# Designing a minibinder against a Fusobacterium DUF4907 protein

How does a small protein hold on to a surface where greasy side chains sit among acids and amides? It has to cover the hydrocarbon while giving the polar groups partners to replace the water they lose. That was the problem posed by our target, a DUF4907 domain-containing protein from Fusobacterium, of which this sequence may be a single domain.

The target: MKKILGILTLGAILLGCNNQKVKEYQGVYTYGHEVRIFQDTKSNQGYWLYSDDDTLESLNRKLREEIETKGAVYPEVKLIIKGIDEGKATNGLAEPNDRKMKVIEYRIIDK

The starting binder, 84 residues long: MRAYVYFMLDGRAYRGIATLEDGRLRIEATPVLDPDAEPLVLDAPAPDPKLFEKPASRDFHALLRELFGGRLKVSQARAQPLPQ

Here is the predicted structure of the unmutated complex.
Amino acid sequence: MKKILGILTLGAILLGCNNQKVKEYQGVYTYGHEVRIFQDTKSNQGYWLYSDDDTLESLNRKLREEIETKGAVYPEVKLIIKGIDEGKATNGLAEPNDRKMKVIEYRIIDK
Amino acid sequence: MRAYVYFMLDGRAYRGIATLEDGRLRIEATPVLDPDAEPLVLDAPAPDPKLFEKPASRDFHALLRELFGGRLKVSQARAQPLPQ
Repeated sequence: MKKILGILTLGAILLGCNNQKVKEYQGVYTYGHEVRIFQDTKSNQGYWLYSDDDTLESLNRKLREEIETKGAVYPEVKLIIKGIDEGKATNGLAEPNDRKMKVIEYRIIDK
Repeated sequence: MRAYVYFMLDGRAYRGIATLEDGRLRIEATPVLDPDAEPLVLDAPAPDPKLFEKPASRDFHALLRELFGGRLKVSQARAQPLPQ
């Protein structure tokens, strides 16, 4: 009977895919040529940000406008975000060992 | 010659300025989370000056890896020439 082994394997997979909960983070987001990095104030950990919808694109468009009209090179903005820490990224523009975070909501801290 | 630089060291982001003058390369960068910190300063013999004539993330990344000698993990390295 190999069904018990399948259950154990499934349990190990589930333990490896933890931390899918939405949490709140505060930090600095840097946008520019092939850069989408949010540096979390508490952990000092950098995350490559993305979103499944147009949420992050609205922020990126605003920052792109600063590059194009004001000559900014790597504009920075302070954010509070609600997001999901997805662990280390292995694809896209994120490099190996960099962490990836899905953005659900953001708010700009204007100071 | 000057360029904006951005890079991460062990997951910590820095940004600053690279200057190539008189056969020397000087980089001054501060942490993104602490812009008032004393800058990280790198001073080395000048590489090929063409490294900073165009955006070339691969060449800059290799330079930083060499300068840090493998003691810190370099990632997300970018250098963008400043307009003249």

All the structures and binding outcomes here came from computation, and none was measured.

In the starting model, the binder met the target's nonpolar V28, V35, I37, W48, V73 and Y74, along with its acidic E34, E76, E95 and D98. Each step made substitutions in the current lead, the best design up to that point, and was compared with it.

## Step 1: Y4L and Q80H

Y4L and Q80H left predicted binding about the same, and the current lead stayed. Binder positions 4 and 80, on the first and fifth strands, had both rested against target V73. Leucine and histidine each reached target Y74 as well, and binder R78 added a hydrogen bond to the backbone of target H33. The extra contacts brought no evident benefit.

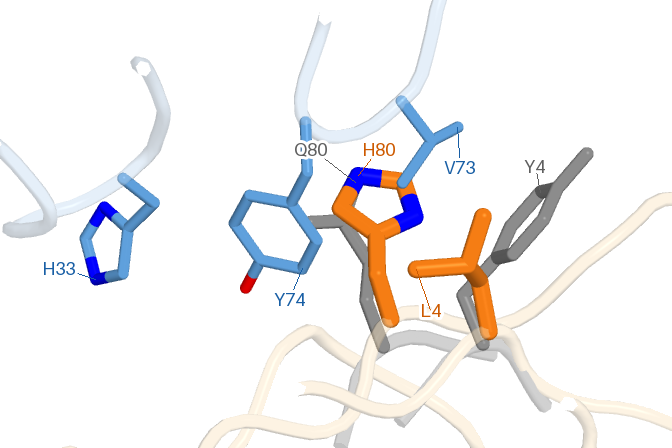
Y4L and Q80H beside target H33, V73 and Y74, with old side chains in gray, new ones in orange and target residues in blue. The close-ups each come from a single predicted structure, whose polar contacts are dashed; only those that persist from model to model count as bonds in the text.

## Step 2: Y6R, R15Q, L33T and H61R

Together, Y6R, R15Q, L33T and H61R brought a large predicted loss, with no reliable placement of the binder. Its Y6 had covered target T30, V35 and Y74, R15 had formed a salt bridge with target E76, and L33 had lain against target V28, Q39 and N44. H61 only grazed the target. Putting charge on a largely nonpolar patch while removing an ion pair was plausibly costly.

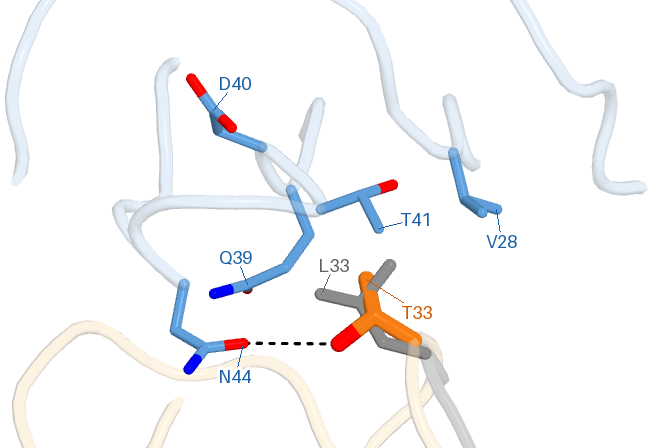
L33T with target V28, Q39, D40, T41 and N44.

## Step 3: Y4F, M8E, R12I and V32F

With Y4F, M8E, R12I and V32F, computed binding went far down, and the complex could not be modelled with confidence. Binder positions 4, 8, 12 and 32 had touched target V73, I37, N44 and V28, respectively. A carboxylate against isoleucine was one suspect, and a bulky ring replacing valine was another.

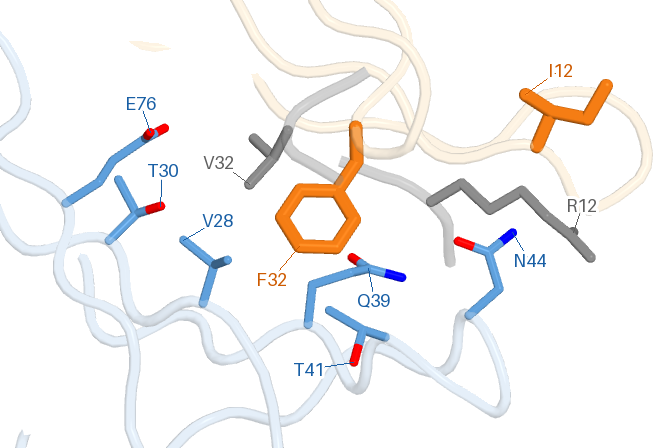
V32F and R12I with target V28, T30, Q39, T41, N44 and E76.

## Step 4: Y6W, L33D, G69R and Q76A

The combination of Y6W, L33D, G69R and Q76A was far inferior by the score and gave no trustworthy pose. Tryptophan may have crowded the patch beneath binder Y6, while aspartate brought charge toward target V28. Binder Q76 had touched target I37 and W48 and hydrogen-bonded to E95 and D98, whereas G69 had no lasting contact. No single culprit could be identified.

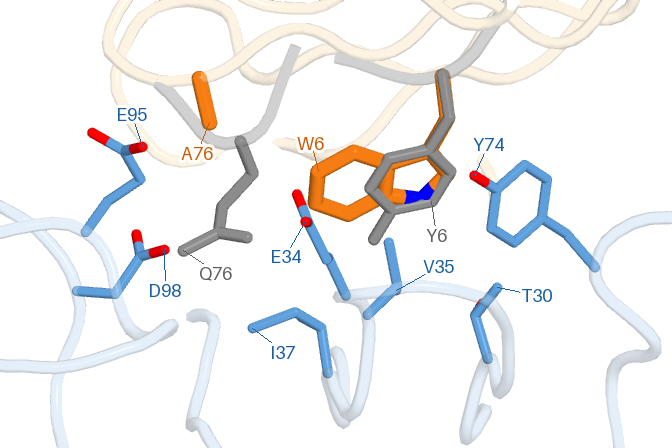
Y6W and Q76A with target T30, E34, V35, I37, Y74, E95 and D98.

## Step 5: R12Q and R15T

Predicted binding was weaker after R12Q and R15T, both on the binder's second strand. Where R12 had leaned on target N44, glutamine only brushed Q39 and N44. Threonine 15 still reached target E76, but a neutral hydrogen bond replaced the salt bridge. Length and positive charge may both have been missed.

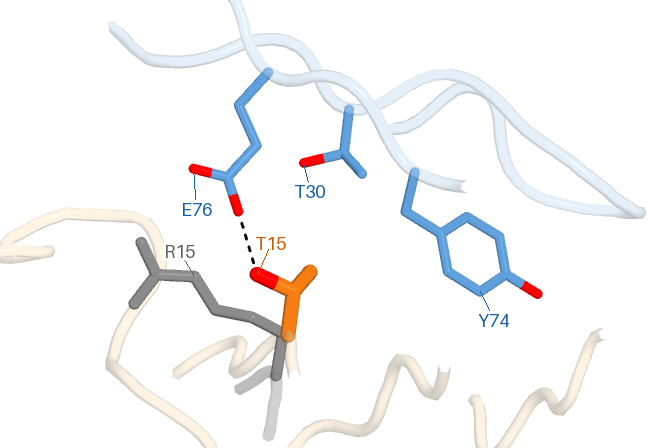
R15T with target T30, Y74 and E76.

## Step 6: R12N and A13G

R12N and A13G produced a predicted loss. Binder N12 hydrogen-bonded to target N44, G13 kept the backbone bond to target Q39, and binder Q76 gained contact with target D98. Those contacts did not explain the decline, though glycine may have loosened the strand.

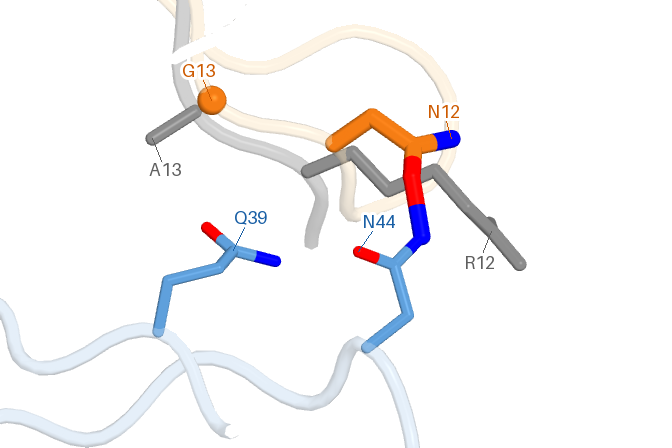
R12N and A13G with target Q39 and N44.

## Step 7: S75N and R78Q

Computed binding fell with S75N and R78Q. In a binder loop, S75 had hydrogen-bonded to target D98, which asparagine scarcely reached. Binder R78 had bonded to the backbone of target E34 and lain along E34, V35 and Y74. Glutamine still bonded to E34 but let go of Y74, which binder Q80 picked up. The shorter, neutral residue seemed a poorer match here.

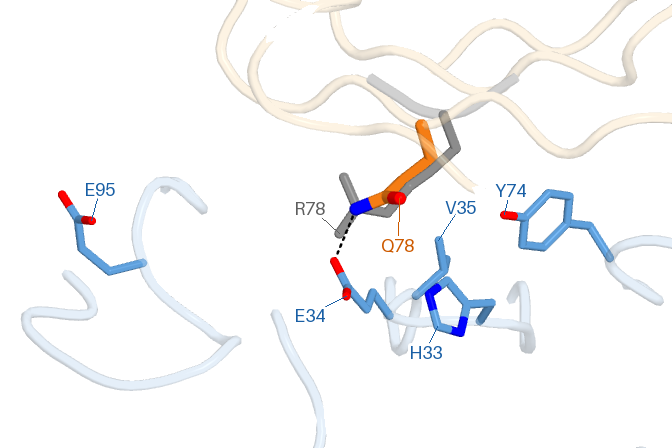
R78Q with target H33, E34, V35, Y74 and E95.

## Step 8: R12N and R15Y

Pairing R12N with R15Y made predicted binding much weaker and left the binder's position uncertain. The arginines that had met target N44 and E76 were gone again. R12N had allowed a defined pose in step 6, so suspicion fell on the tyrosine, which could not supply a positive charge to E76.

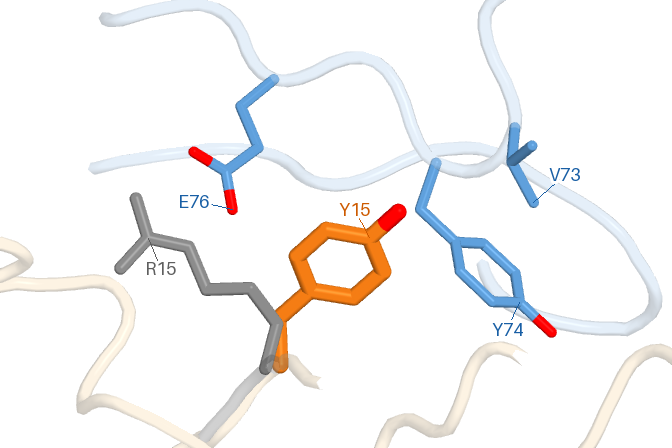
R15Y with target V73, Y74 and E76.

## Step 9: Y6L and Q80H

Y6L and Q80H gave a predicted gain, and both entered the current lead. Binder L6 touched the same target T30, V35 and Y74 as the tyrosine had. H80 added target Y74 to V73, while binder R78 stopped leaning on target E34. Since Q80H had also been in the neutral first step, a snugger fit by leucine was a reasonable inference, although Y6L was never tested alone.

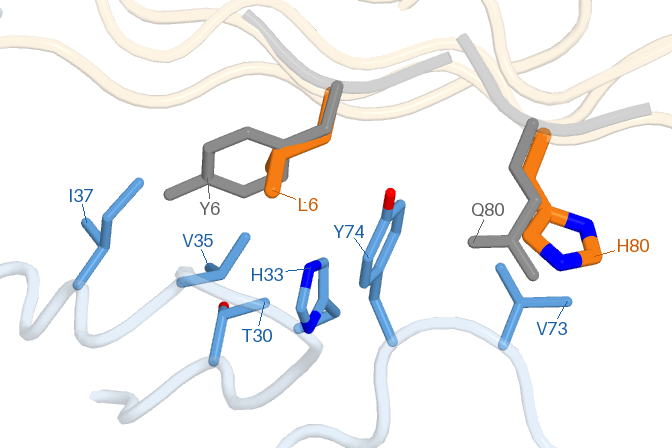
Y6L and Q80H with target T30, H33, V35, I37, V73 and Y74.

## Step 10: R15L, K73L, R78H and L82F

After R15L, K73L, R78H and L82F, computed binding dropped sharply. Binder L15 gave up the salt bridge to target E76 and settled against Y74. H78 kept the backbone bond to target E34 but lost Y74. Binder L73 still met target N97, while F82 lost a faint touch on target V73. Stripping three positive charges from an acidic site probably outweighed a new contact between binder L6 and target I37.

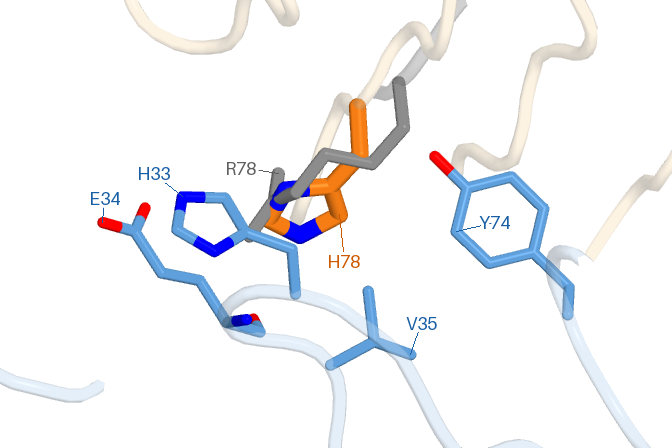
R78H with target H33, E34, V35 and Y74.

## Step 11: Y4L, K54E, Q76A and A79M

Y4L, K54E, Q76A and A79M made predicted binding stronger, and all four were carried forward. Binder L4 retained target V73 and Y74, while positions 54 and 79 had no persistent contact. Alanine 76 gave up the hydrogen bond to target D98, but still touched I37 and W48, and its backbone bonded to E95.

Elsewhere, binder R78 formed a salt bridge with target E95, R15 bonded to the backbone of target V73 and Y74, and M8 lost contact with target G46. Trimming position 76 may have let the binder settle more favorably, though the credit belonged to the group.

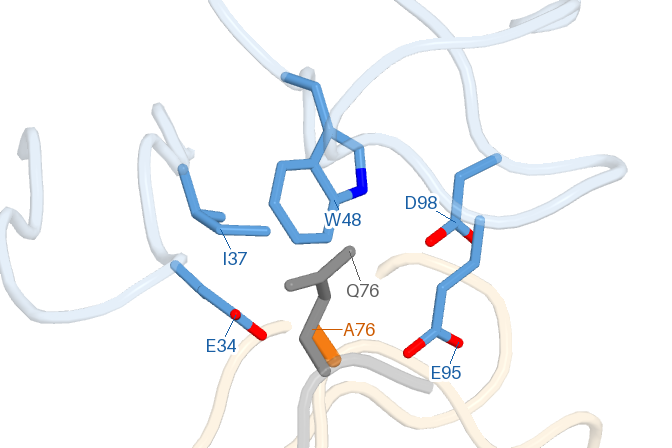
Q76A with target E34, I37, W48, E95 and D98.

## Step 12: R65K and E66A

R65K and E66A made no appreciable difference to computed binding, so neither was kept. Both lay on the binder's second helix, without sustained contact with the target before or after.

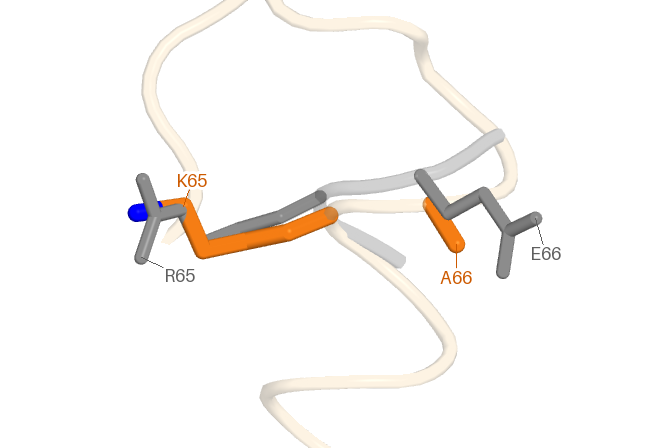
R65K and E66A, with no target residue near enough to draw.

## Step 13: M8I, A76E, A77V and L82Y

A large predicted loss followed M8I, A76E, A77V and L82Y, and no dependable complex emerged. Binder M8 and A76 had shared target I37, A77 had skimmed target E95, and L82 had touched target V73. Glutamate at binder position 76 would have faced hydrophobic groups and the nearby acids E95 and D98, a likely mismatch. Branched isoleucine may also have fitted less well than flexible methionine.

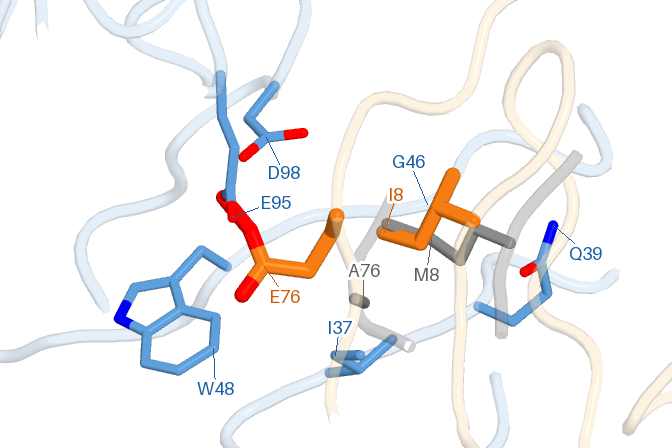
A76E and M8I with target I37, Q39, G46, W48, E95 and D98.

## Step 14: L4I and V74D

L4I with V74D was markedly inferior by the score. Locally little changed: binder I4 still touched target V73 and Y74, and binder position 74 still just grazed target E95. Farther away, binder G11 lost its backbone bond to target G46, R15 its close fit against E76, and L33 its contact with T41. Repulsion between the new aspartate and E95 might have shifted the binder.

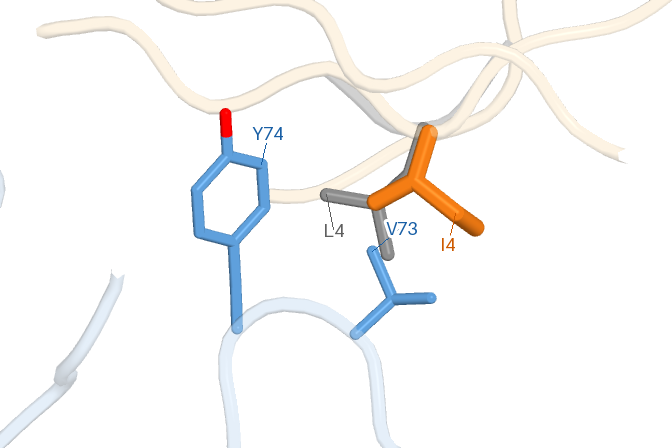
L4I with target V73 and Y74.

## Step 15: A56S and R65K

Computed binding went up with A56S and R65K, and both joined the current lead. Neither the loop serine nor the helix lysine engaged the target, any more than their predecessors had, and binder H80 actually lost target Y74. The contacts offered no explanation for this gain.

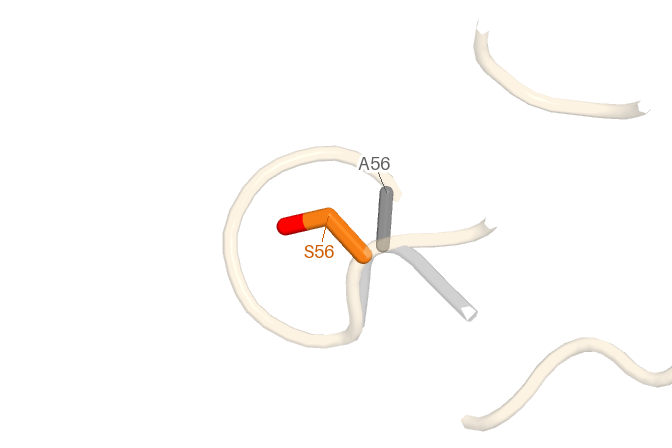
A56S, with no target residue near enough to draw.

## Step 16: V32K and K73Y

V32K and K73Y, both in binder loops, weakened predicted binding and were not kept. K32 retained target V28, reached E76 and hydrogen-bonded to T30, but binder L6 lost its contact with T30. Tyrosine at binder position 73 stayed against target N97 without the lysine's hydrogen bond to that residue's backbone. The new contacts apparently did not repay those lost.

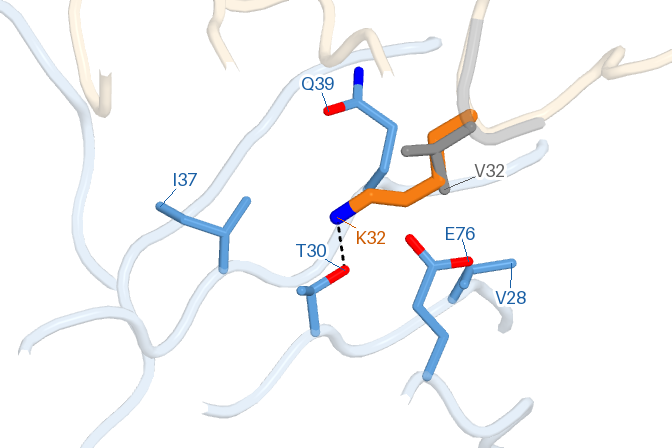
V32K with target V28, T30, I37, Q39 and E76.

## The resulting design

The best design overall came from step 15 and carried Y4L, Y6L, K54E, A56S, R65K, Q76A, A79M and Q80H. Its predicted binding was far stronger than at the start, and its interface was modelled with confidence.

Its sequence: MRALVLFMLDGRAYRGIATLEDGRLRIEATPVLDPDAEPLVLDAPAPDPKLFEEPSSRDFHALLKELFGGRLKVSAARMHPLPQ

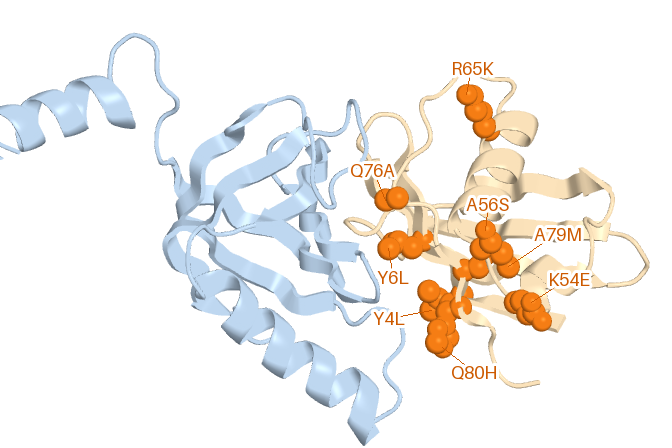
The final complex, with the target pale blue, the binder pale orange and side chains that differ from the start as orange spheres.

## What this target wants

The predictions favored modestly sized nonpolar side chains over the hydrophobic patches: binder L6 on target T30 and V35, M8 on I37, A76 on I37 and W48, and V32 and L33 on V28. Binder L4 and H80 covered target V73.

Around these, they favored long, positive side chains: binder R15 paired with target E76, R78 with E95, R12 against N44, and K73 bonded to the backbone of N97. Binder S75 supplied a hydrogen bond to target D98, and the backbone at binder G11 and A13 held target Q39 and G46.

They disfavored designs that replaced those arginines, put acids at binder positions 8, 33, 74 or 76, or placed arginine or tryptophan at position 6. Because substitutions always came in groups, these preferences remained inferences about predicted binding.